Substitutions in an antibody Fv modelled against a GYD domain-containing protein

The target, a GYD domain-containing protein: MTTYVLLLNWTELGIRNVRESPKRLDAARRQLEEMGGSFKDFYLTMGEHDMVAICEAPDDAVAARFAITLGMNGNVRTRTLKAFPEAAYRELIGTL

The starting antibody Fv: VH: QVQLQESGPGLVAPSQSLSITCTVSGFSYTYDSDNWVRQPPGKGLEWLGMINIKGGTFYNSALKSRLSISKDNSKSQVFLKMNSLHTDDTARYYCARKDNFAMLYWGQGTTLTVSS VL: DIVLTQSPASLSASVGETVTITCRASGNILGWVAWYQQKQGKSPQLLVYYASNLEDGVPSRFSGSGSGTQYSLKINSLQPDDFGSYYCQHTLASPYTFGGGTKLEIK

Co-folded model of the target and the binder:
Amino acid sequence: MTTYVLLLNWTELGIRNVRESPKRLDAARRQLEEMGGSFKDFYLTMGEHDMVAICEAPDDAVAARFAITLGMNGNVRTRTLKAFPEAAYRELIGTL
Amino acid sequence: QVQLQESGPGLVAPSQSLSITCTVSGFSYTYDSDNWVRQPPGKGLEWLGMINIKGGTFYNSALKSRLSISKDNSKSQVFLKMNSLHTDDTARYYCARKDNFAMLYWGQGTTLTVSS
Amino acid sequence: DIVLTQSPASLSASVGETVTITCRASGNILGWVAWYQQKQGKSPQLLVYYASNLEDGVPSRFSGSGSGTQYSLKINSLQPDDFGSYYCQHTLASPYTFGGGTKLEIK
């Protein structure tokens, strides 16, 4: 399982229908689960991004399909970071 | 192209178990899950359950206690097992491969008759 | 579980007519609707995915639309080959339930 950080912003459509945002989150969580991944954390944020999600997916192709599918709904735009959890970070640095 | 082919017993007695095999051939760039769907004679489609790429299984709520879906990746096969058969389980059983959005590839289906 | 109510259950129409089949969901399915055609004795074939996207090879006289809980399949200029049954399905999240079907007969 690989960790991803999704940085999300509402589009104009997404913010106009923001009352549906929790339902869209619940649907997205289930869809990622059914693809073999999971949500680890979700935050409504203030600043340059509207929401941040910490996700796991079995591989980059699954993570990419999930992020693209979110964008296709027209409610959010995503920026995706592939992430190394602390243990993996320590191991990676230890090889230098 | 992806091709799916179901094979099953055809005729089974009530209270027995059903085992159907879906054999998948060809290559798919887009693939989310393999799904089982049945259609009783003259009636509509009923989704039974699915198995995702990682082996996670999800089932029709009303049938969950009787269903088991598994796969063997080395043989490119997906299996449906259904226990405690009733005459109402008489139907054509399909396997279908879902991409991100829909059931894109379907087998031809295999007919199960549950009769004494 | 989301229930799809499809209407009409059966429909007769003449070649050249335009018909519309509707699918109402018991909850918001956020555009996650597929439409299938099933000719008698054959497997279902995908027509439309994600409410309005036409599958490759499907004639442009077919179109899908809708949002929220209301979705439709429209067939313009009905052809004899369009005879058969039509099903909606949601794919928002499992269970991926189907509508009850619409049998389309050509007069």

All structures and effects on binding described here came from computational prediction, and none was measured in a laboratory.

The first trial was H:Leu104Pro, in CDR-H3. (H: and L: mark the antibody's heavy and light chains, each numbered sequentially, and residues without a prefix belong to the target.) The leucine had no steady contact with the target. Predicted binding under this substitution was essentially preserved. Proline made no steady contact either, although a salt bridge appeared between H:Lys54 and Asp59. A position away from the target could apparently accept even a backbone-restricting residue, and the starting design remained the current lead.

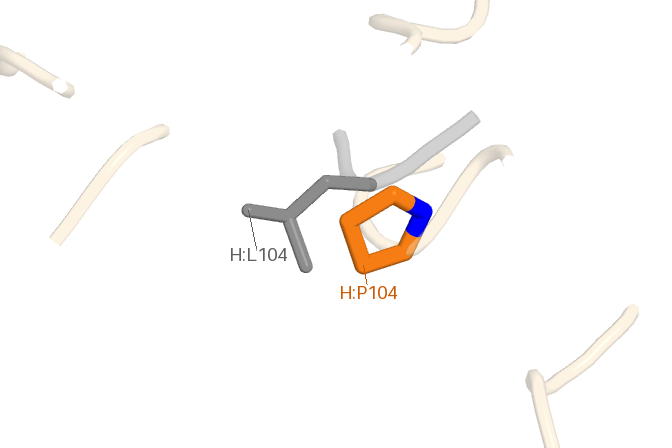
H:Leu104Pro, with no target residue near enough to draw; in the close-ups the old side chain is gray, the new one orange and target residues blue. The close-ups each come from a single predicted structure, whose polar contacts are dashed; the discussion ignores those that don't recur across predictions.

The second trial combined H:Asn52Arg + H:Asn100Lys. H:Asn52, in CDR-H2, hydrogen-bonded to the backbone of Glu34, and H:Asn100, in CDR-H3, to Thr69. Grafting the pair onto the current lead greatly loosened its predicted grip. The variant could not be placed on the target with confidence and was dropped. Long, charged side chains may have been unable to reproduce the short-range bonds of asparagine, though either substitution could have been responsible.

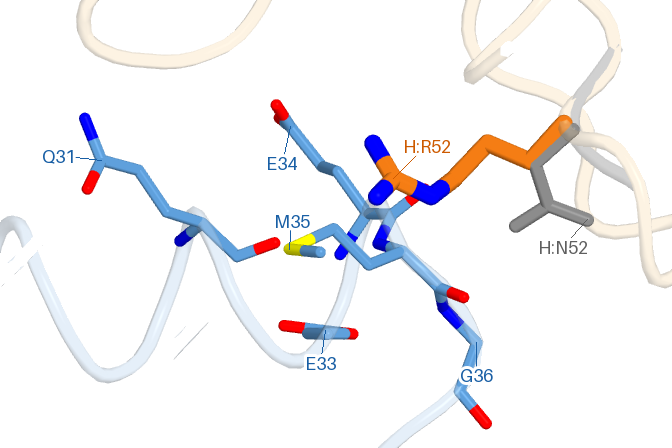
H:Asn52Arg laid onto the earlier design's pose, beside Gln31, Glu33, Glu34, Met35 and Gly36.

The third trial was H:Asp32Leu, in CDR-H1, where the aspartate only grazed Glu34 and Met35. This substitution strengthened predicted binding, and the variant became the current lead. The leucine had no steady contact of its own, but H:Tyr31 now packed against Arg65, H:Asn52 hydrogen-bonded to the backbone of Glu33, and L:Tyr96 packed against Glu34. Removing a negative charge from beside Glu34 plausibly relieved repulsion and let the neighbouring residues settle closer.

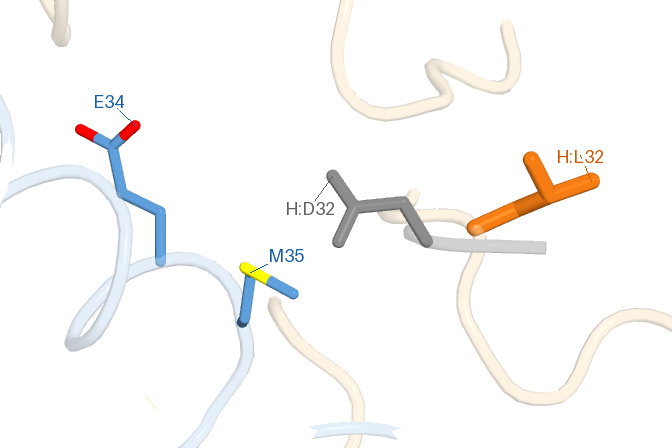
H:Asp32Leu, with Glu34 and Met35 of the target.

The fourth trial was H:Asn52Lys + L:Tyr96Asn. H:Asn52 bonded to the Glu33 backbone and lay against Glu34, while L:Tyr96, in CDR-L3, both hydrogen-bonded to Glu34 and packed against it. With this pair, the modelled association seemed to deteriorate sharply. No reliable binding arrangement emerged, and the current lead was kept. Asparagine was probably too short to replace tyrosine, and lysine may have been too long for position 52. Both changes disturbed the surroundings of Glu34, so their effects could not be separated.

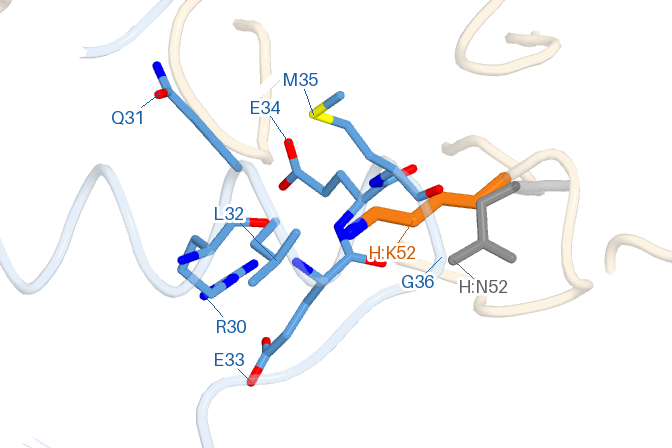
H:Asn52Lys laid onto the earlier design's pose, with the target stretch from Arg30 to Gly36.

The fifth trial, L:Gly31Asn, altered a CDR-L1 residue with no steady target contact. The predicted interface afterwards was plausibly as stable as before. The asparagine also stayed clear of the target. Elsewhere, H:Leu32 and H:Asn100 took over from H:Tyr31 in packing against Arg65, and H:Lys54 lost touch with Pro58. These exchanges apparently balanced out, and the substitution was not carried forward.

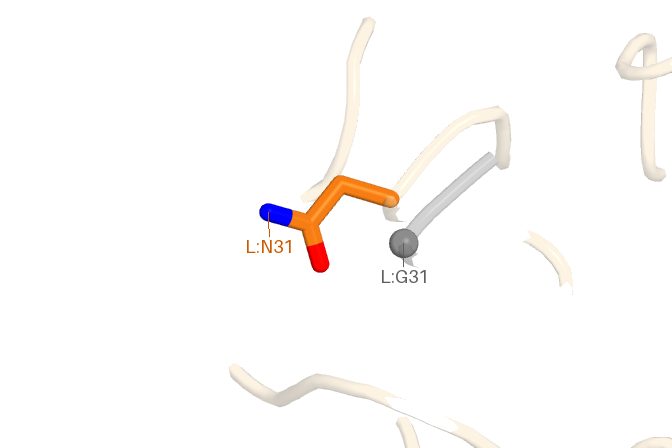
L:Gly31Asn, with no target residue close enough to be drawn.

The sixth trial was H:Lys54Gln + L:Leu30Ile. The CDR-H2 lysine rested against Gly36 and Pro58, and the CDR-L1 leucine against Arg24. I'd call this pair a loser for predicted binding, and it was set aside. Glutamine kept the lysine's contacts, while isoleucine touched Lys23 as well as Arg24. Packing on Thr69 passed from L:Trp32 to H:Asn100 and H:Phe101, and L:Asn28 lost its hydrogen bond to Glu20. The contacts did not clearly explain the decline.

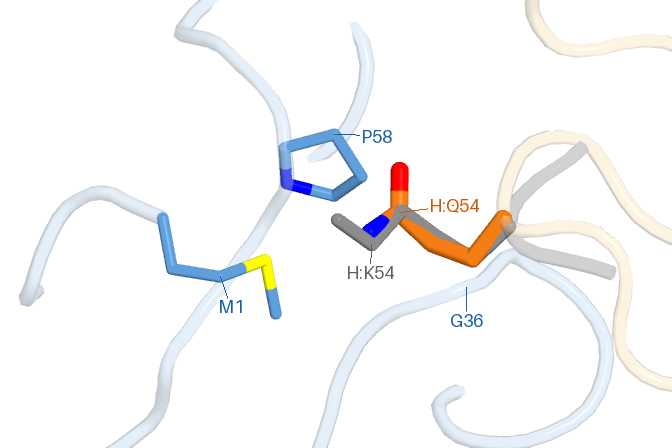
H:Lys54Gln, with Met1, Gly36 and Pro58 of the target.

The seventh trial was L:Leu92Phe, in CDR-L3. The leucine packed against Ala27, and its backbone hydrogen-bonded to Gln31. Predicted binding under this substitution was impaired, so the current lead stood. Phenylalanine still touched Ala27, but the backbone bond was gone, as was the bond from L:Asn28 to Glu20, and heavy-chain packing around Met35 and Arg65 shifted. The larger ring may have nudged the loop away from the target helix, which would show how a side chain can cost a bond made by the backbone.

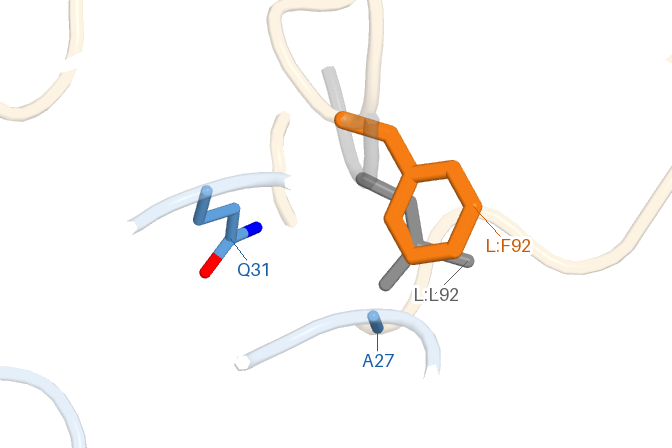
L:Leu92Phe, with Ala27 and Gln31 of the target.

The eighth trial was H:Lys54Val + L:Leu30Asp, again replacing the lysine on Gly36 and Pro58 and the leucine on Arg24. Adding these to the current lead greatly improved its predicted grip, and both were carried forward. Valine kept the contacts with Gly36 and Pro58, while the aspartate lay against Asn73 instead of Arg24. H:Tyr31 gained packing and a hydrogen bond with Asp59, and the bond from L:Asn28 to Glu20 disappeared, so that bond was evidently dispensable. Compact valine may have suited the glycine and proline surface, and aspartate the polar Asn73, but neither was tested alone.

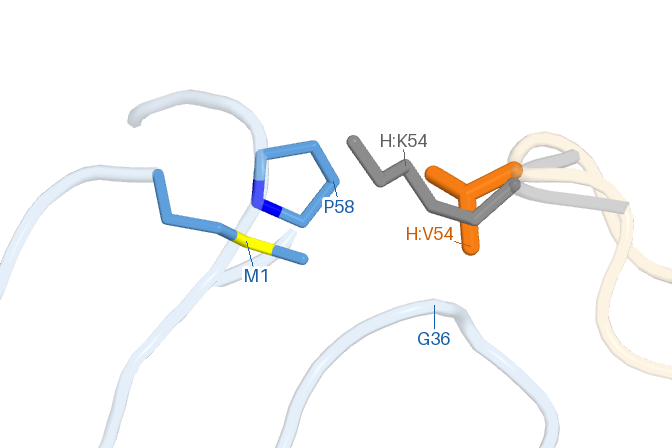
H:Lys54Val, with Met1, Gly36 and Pro58 of the target.

The ninth trial was H:Phe58Leu, in CDR-H2, where the ring lay against Glu33 and Glu34. This substitution severely weakened predicted binding, leaving no trustworthy model of the complex, and was discarded. Leucine is also hydrophobic, so the likely loss was one of shape: a broad, flat ring can cover the carbon stretches of glutamate side chains in a way that a smaller, branched group cannot.

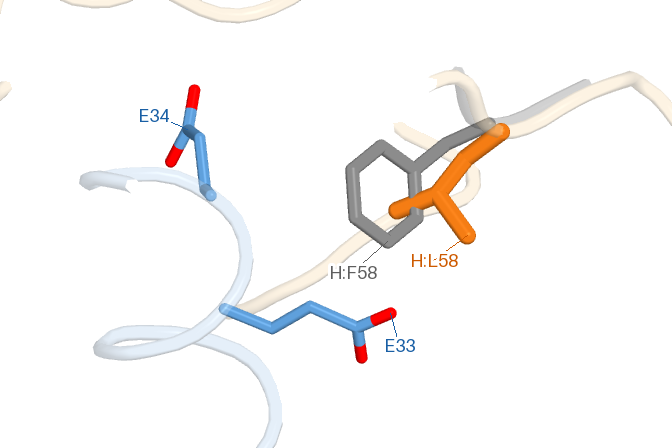
H:Phe58Leu, with Glu33 and Glu34 of the target.

The tenth trial was H:Val54Leu, at the valine touching Gly36 and Pro58. With leucine there, the predicted association seemed to deteriorate drastically. The variant had no dependable placement, and valine stayed. Length alone was an unlikely cause, since lysine and glutamine had both made these contacts. Those side chains are more flexible, and valine branches nearer the backbone, so leucine's particular shape may have fitted poorly.

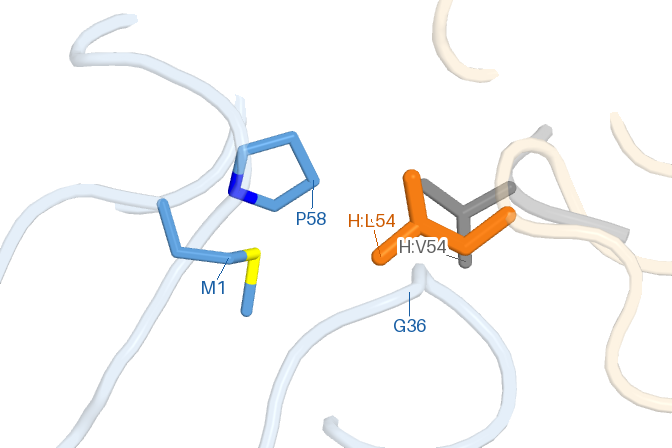
H:Val54Leu, with Met1, Gly36 and Pro58 of the target.

The eleventh trial was L:Leu92Ala + L:Tyr96Gln. The leucine engaged Ala27 and, through its backbone, Gln31, and the tyrosine held Glu34. The predicted interface after these substitutions was plausibly far less stable. No convincing complex was obtained, and the current lead was unchanged. Shrinking both residues probably took away much of CDR-L3's support along the helix, since glutamine can form hydrogen bonds but lacks tyrosine's reach and ring.

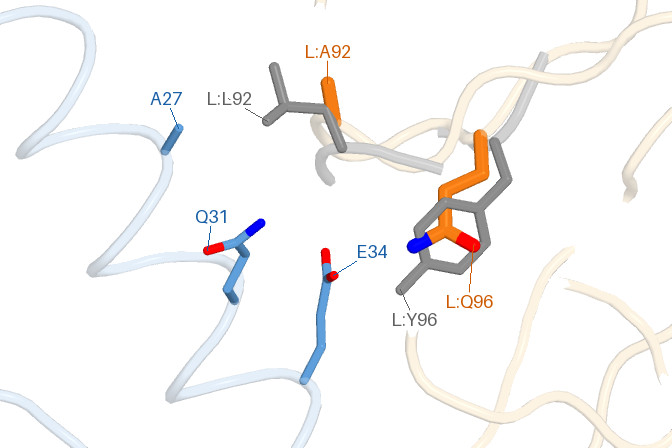
L:Leu92Ala + L:Tyr96Gln laid onto the earlier design's pose, with Ala27, Gln31 and Glu34.

The twelfth trial was H:Met50Tyr, in CDR-H2, where the methionine only brushed Glu34. I'd call this one a winner for predicted binding, and it became the current lead. Tyrosine packed against Glu34 and hydrogen-bonded to its backbone. H:Leu32 came to rest on Glu34, Met35 and Arg65, while H:Tyr31 let go of Asp59 and Ala61. The ring probably filled space that methionine had used poorly, with the hydroxyl adding a polar anchor.

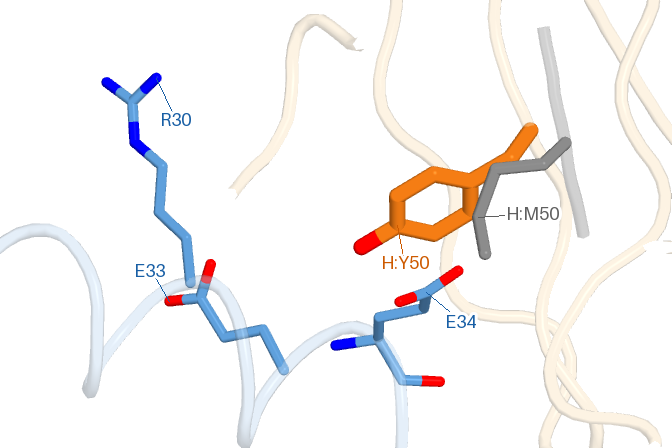
H:Met50Tyr, with Arg30, Glu33 and Glu34 of the target.

The thirteenth trial was H:Tyr29Glu, at a CDR-H1 tyrosine in only glancing contact with Arg65. Predicted binding was about the same, and the substitution was not adopted. The glutamate made no steady target contact. Opposite charges might have suggested a salt bridge with Arg65, but this position was apparently too peripheral to form one.

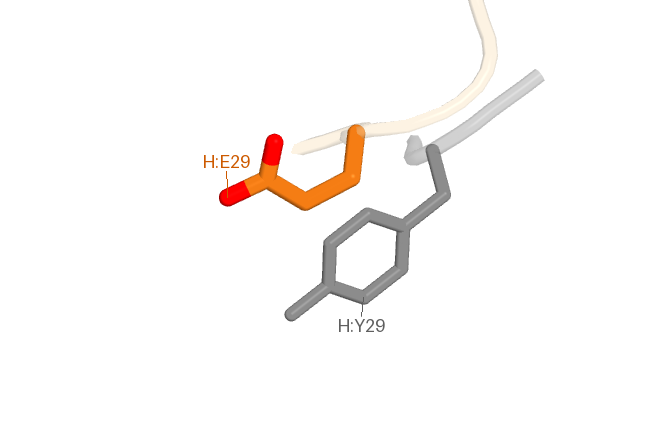
H:Tyr29Glu, with no target residue close enough to be drawn.

The fourteenth trial was L:Leu92Ala alone, at the leucine contacting Ala27 and Gln31. Placing it in the current lead loosened the predicted grip, and leucine was retained. Alanine kept the backbone bond to Gln31 but no longer reached Ala27. Taken with the phenylalanine result, this suggested that the site preferred a medium-sized hydrophobic residue. The decline was milder than in the eleventh trial, hinting that L:Tyr96Gln had contributed there, although the current lead had changed in between.

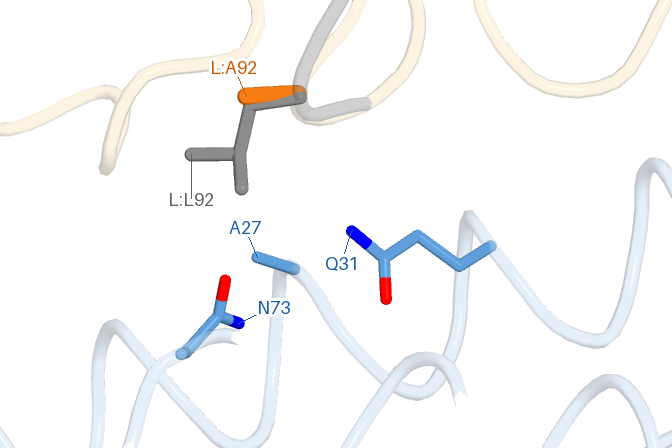
L:Leu92Ala, with Ala27, Gln31 and Asn73 of the target.

The fifteenth trial was L:Leu92Arg + L:Tyr96Asp, replacing that same leucine and the tyrosine bonded to Glu34. The pair greatly weakened predicted binding. The variant's position on the target was uncertain, and it was dropped. Aspartate would have brought a negative charge toward Glu34, and arginine a positive one toward Lys23 and Arg24, so either could have added repulsion to the loss of packing.

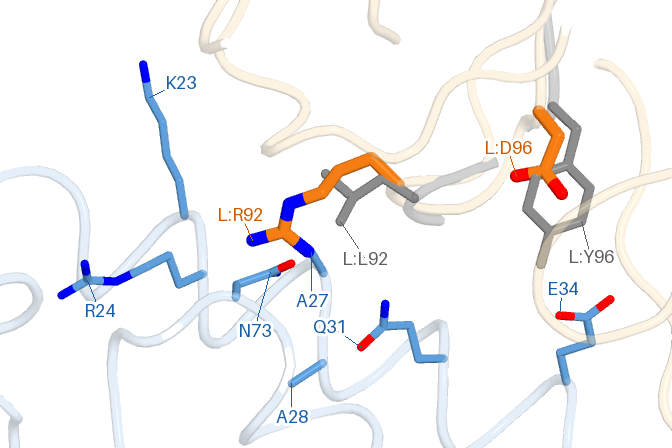
L:Leu92Arg + L:Tyr96Asp laid onto the earlier design's pose, with target residues including Lys23, Arg24, Ala27, Gln31 and Glu34.

The sixteenth trial was H:Tyr50Lys + L:Ser94Arg. The tyrosine packed against Glu34 and bonded to its backbone, and the CDR-L3 serine made a backbone hydrogen bond to Arg30. With these substitutions, the predicted association seemed to deteriorate badly. No credible complex formed in the model, and the current lead stayed. Lysine gave up the ring near a glutamate already paired with H:Lys98, while the new arginine may have crowded or repelled Arg30. Their separate effects were unknown.

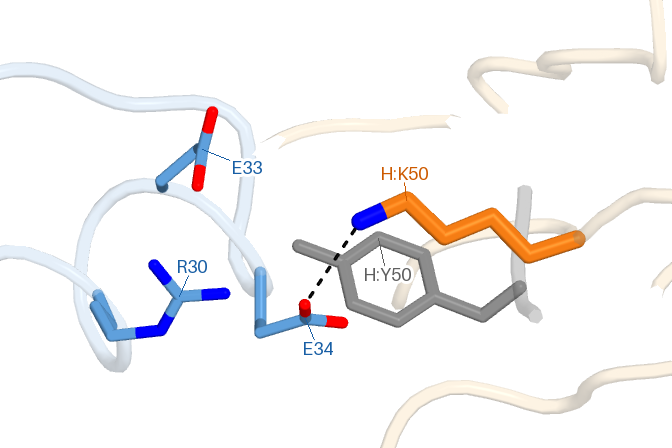
H:Tyr50Lys, with Arg30, Glu33 and Glu34 of the target.

The seventeenth trial was H:Ser33Pro + H:Tyr50Met. The CDR-H1 serine hydrogen-bonded to Glu34, the tyrosine bonded to its backbone, and both packed against it. The modelled interface afterwards was plausibly much less stable, and the pair was not kept. Proline made no steady contact, and methionine touched Glu34 without bonding to it. H:Leu32 lost its hold on Glu34, Met35 and Arg65, which new packing by H:Tyr31 on Arg65 and by H:Ile53 and H:Val54 on Pro58 did not offset. Methionine had already fared worse than tyrosine, and proline probably added to the loss by removing a hydroxyl and constraining the loop.

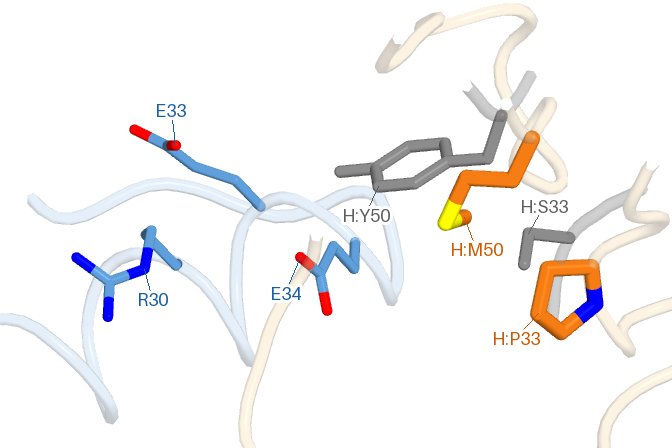
H:Tyr50Met + H:Ser33Pro, with Arg30, Glu33 and Glu34 of the target.

The best design overall was therefore the one from the twelfth trial, carrying H:Asp32Leu + H:Met50Tyr + H:Lys54Val + L:Leu30Asp. Its interface was confidently modelled, and it was predicted to bind far better than the starting design.

Its sequence: VH: QVQLQESGPGLVAPSQSLSITCTVSGFSYTYLSDNWVRQPPGKGLEWLGYINIVGGTFYNSALKSRLSISKDNSKSQVFLKMNSLHTDDTARYYCARKDNFAMLYWGQGTTLTVSS VL: DIVLTQSPASLSASVGETVTITCRASGNIDGWVAWYQQKQGKSPQLLVYYASNLEDGVPSRFSGSGSGTQYSLKINSLQPDDFGSYYCQHTLASPYTFGGGTKLEIK

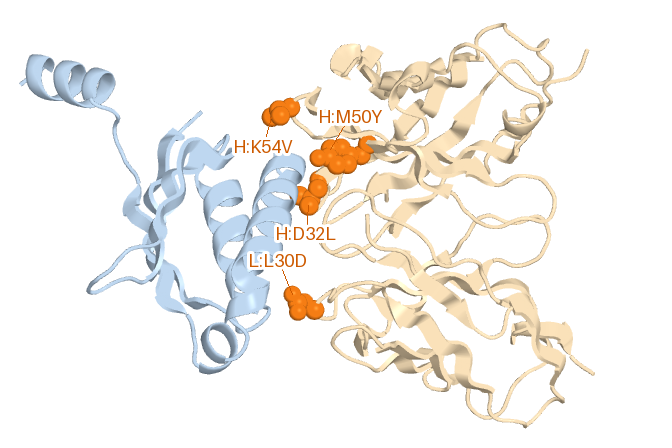
The whole final complex, with the target pale blue, the binder pale orange and the side chains that differ from the start as orange spheres.

The predictions favored a binder that enclosed Glu34, on the target helix that also carries Ala27, Arg30 and Gln31. Tyrosines at H:50 and L:96 supplied both ring packing and hydrogen bonds, H:Ser33 and H:Asn52 added compact polar contacts, and H:Lys98 provided the salt bridge. Nearby, the models preferred leucine to an acid at H:32, an aromatic ring at H:58, which finally rested on Arg30, and leucine at L:92 against Ala27. Valine at H:54 beside Gly36 and aspartate at L:30 beside Asn73 were favored as a pair. A second patch, Thr69, Met72 and Asn73, was held by H:Asn100 and the aromatic H:Phe101, L:Trp32 and L:Tyr50, though none of these was tested alone.

The predictions argued against leucine at H:54 or H:58, and against alanine or phenylalanine at L:92. They also disfavored every variant that replaced L:Tyr96, put proline at H:33, or brought long, positively charged residues into H:50, H:52, H:100 or L:94, although all of that evidence came from paired substitutions. The changes at H:29, H:104 and L:31, with little or no target contact, made little predicted difference. What this target appeared to reward most was close-fitting rings and well-placed hydrogen bonds around Glu34.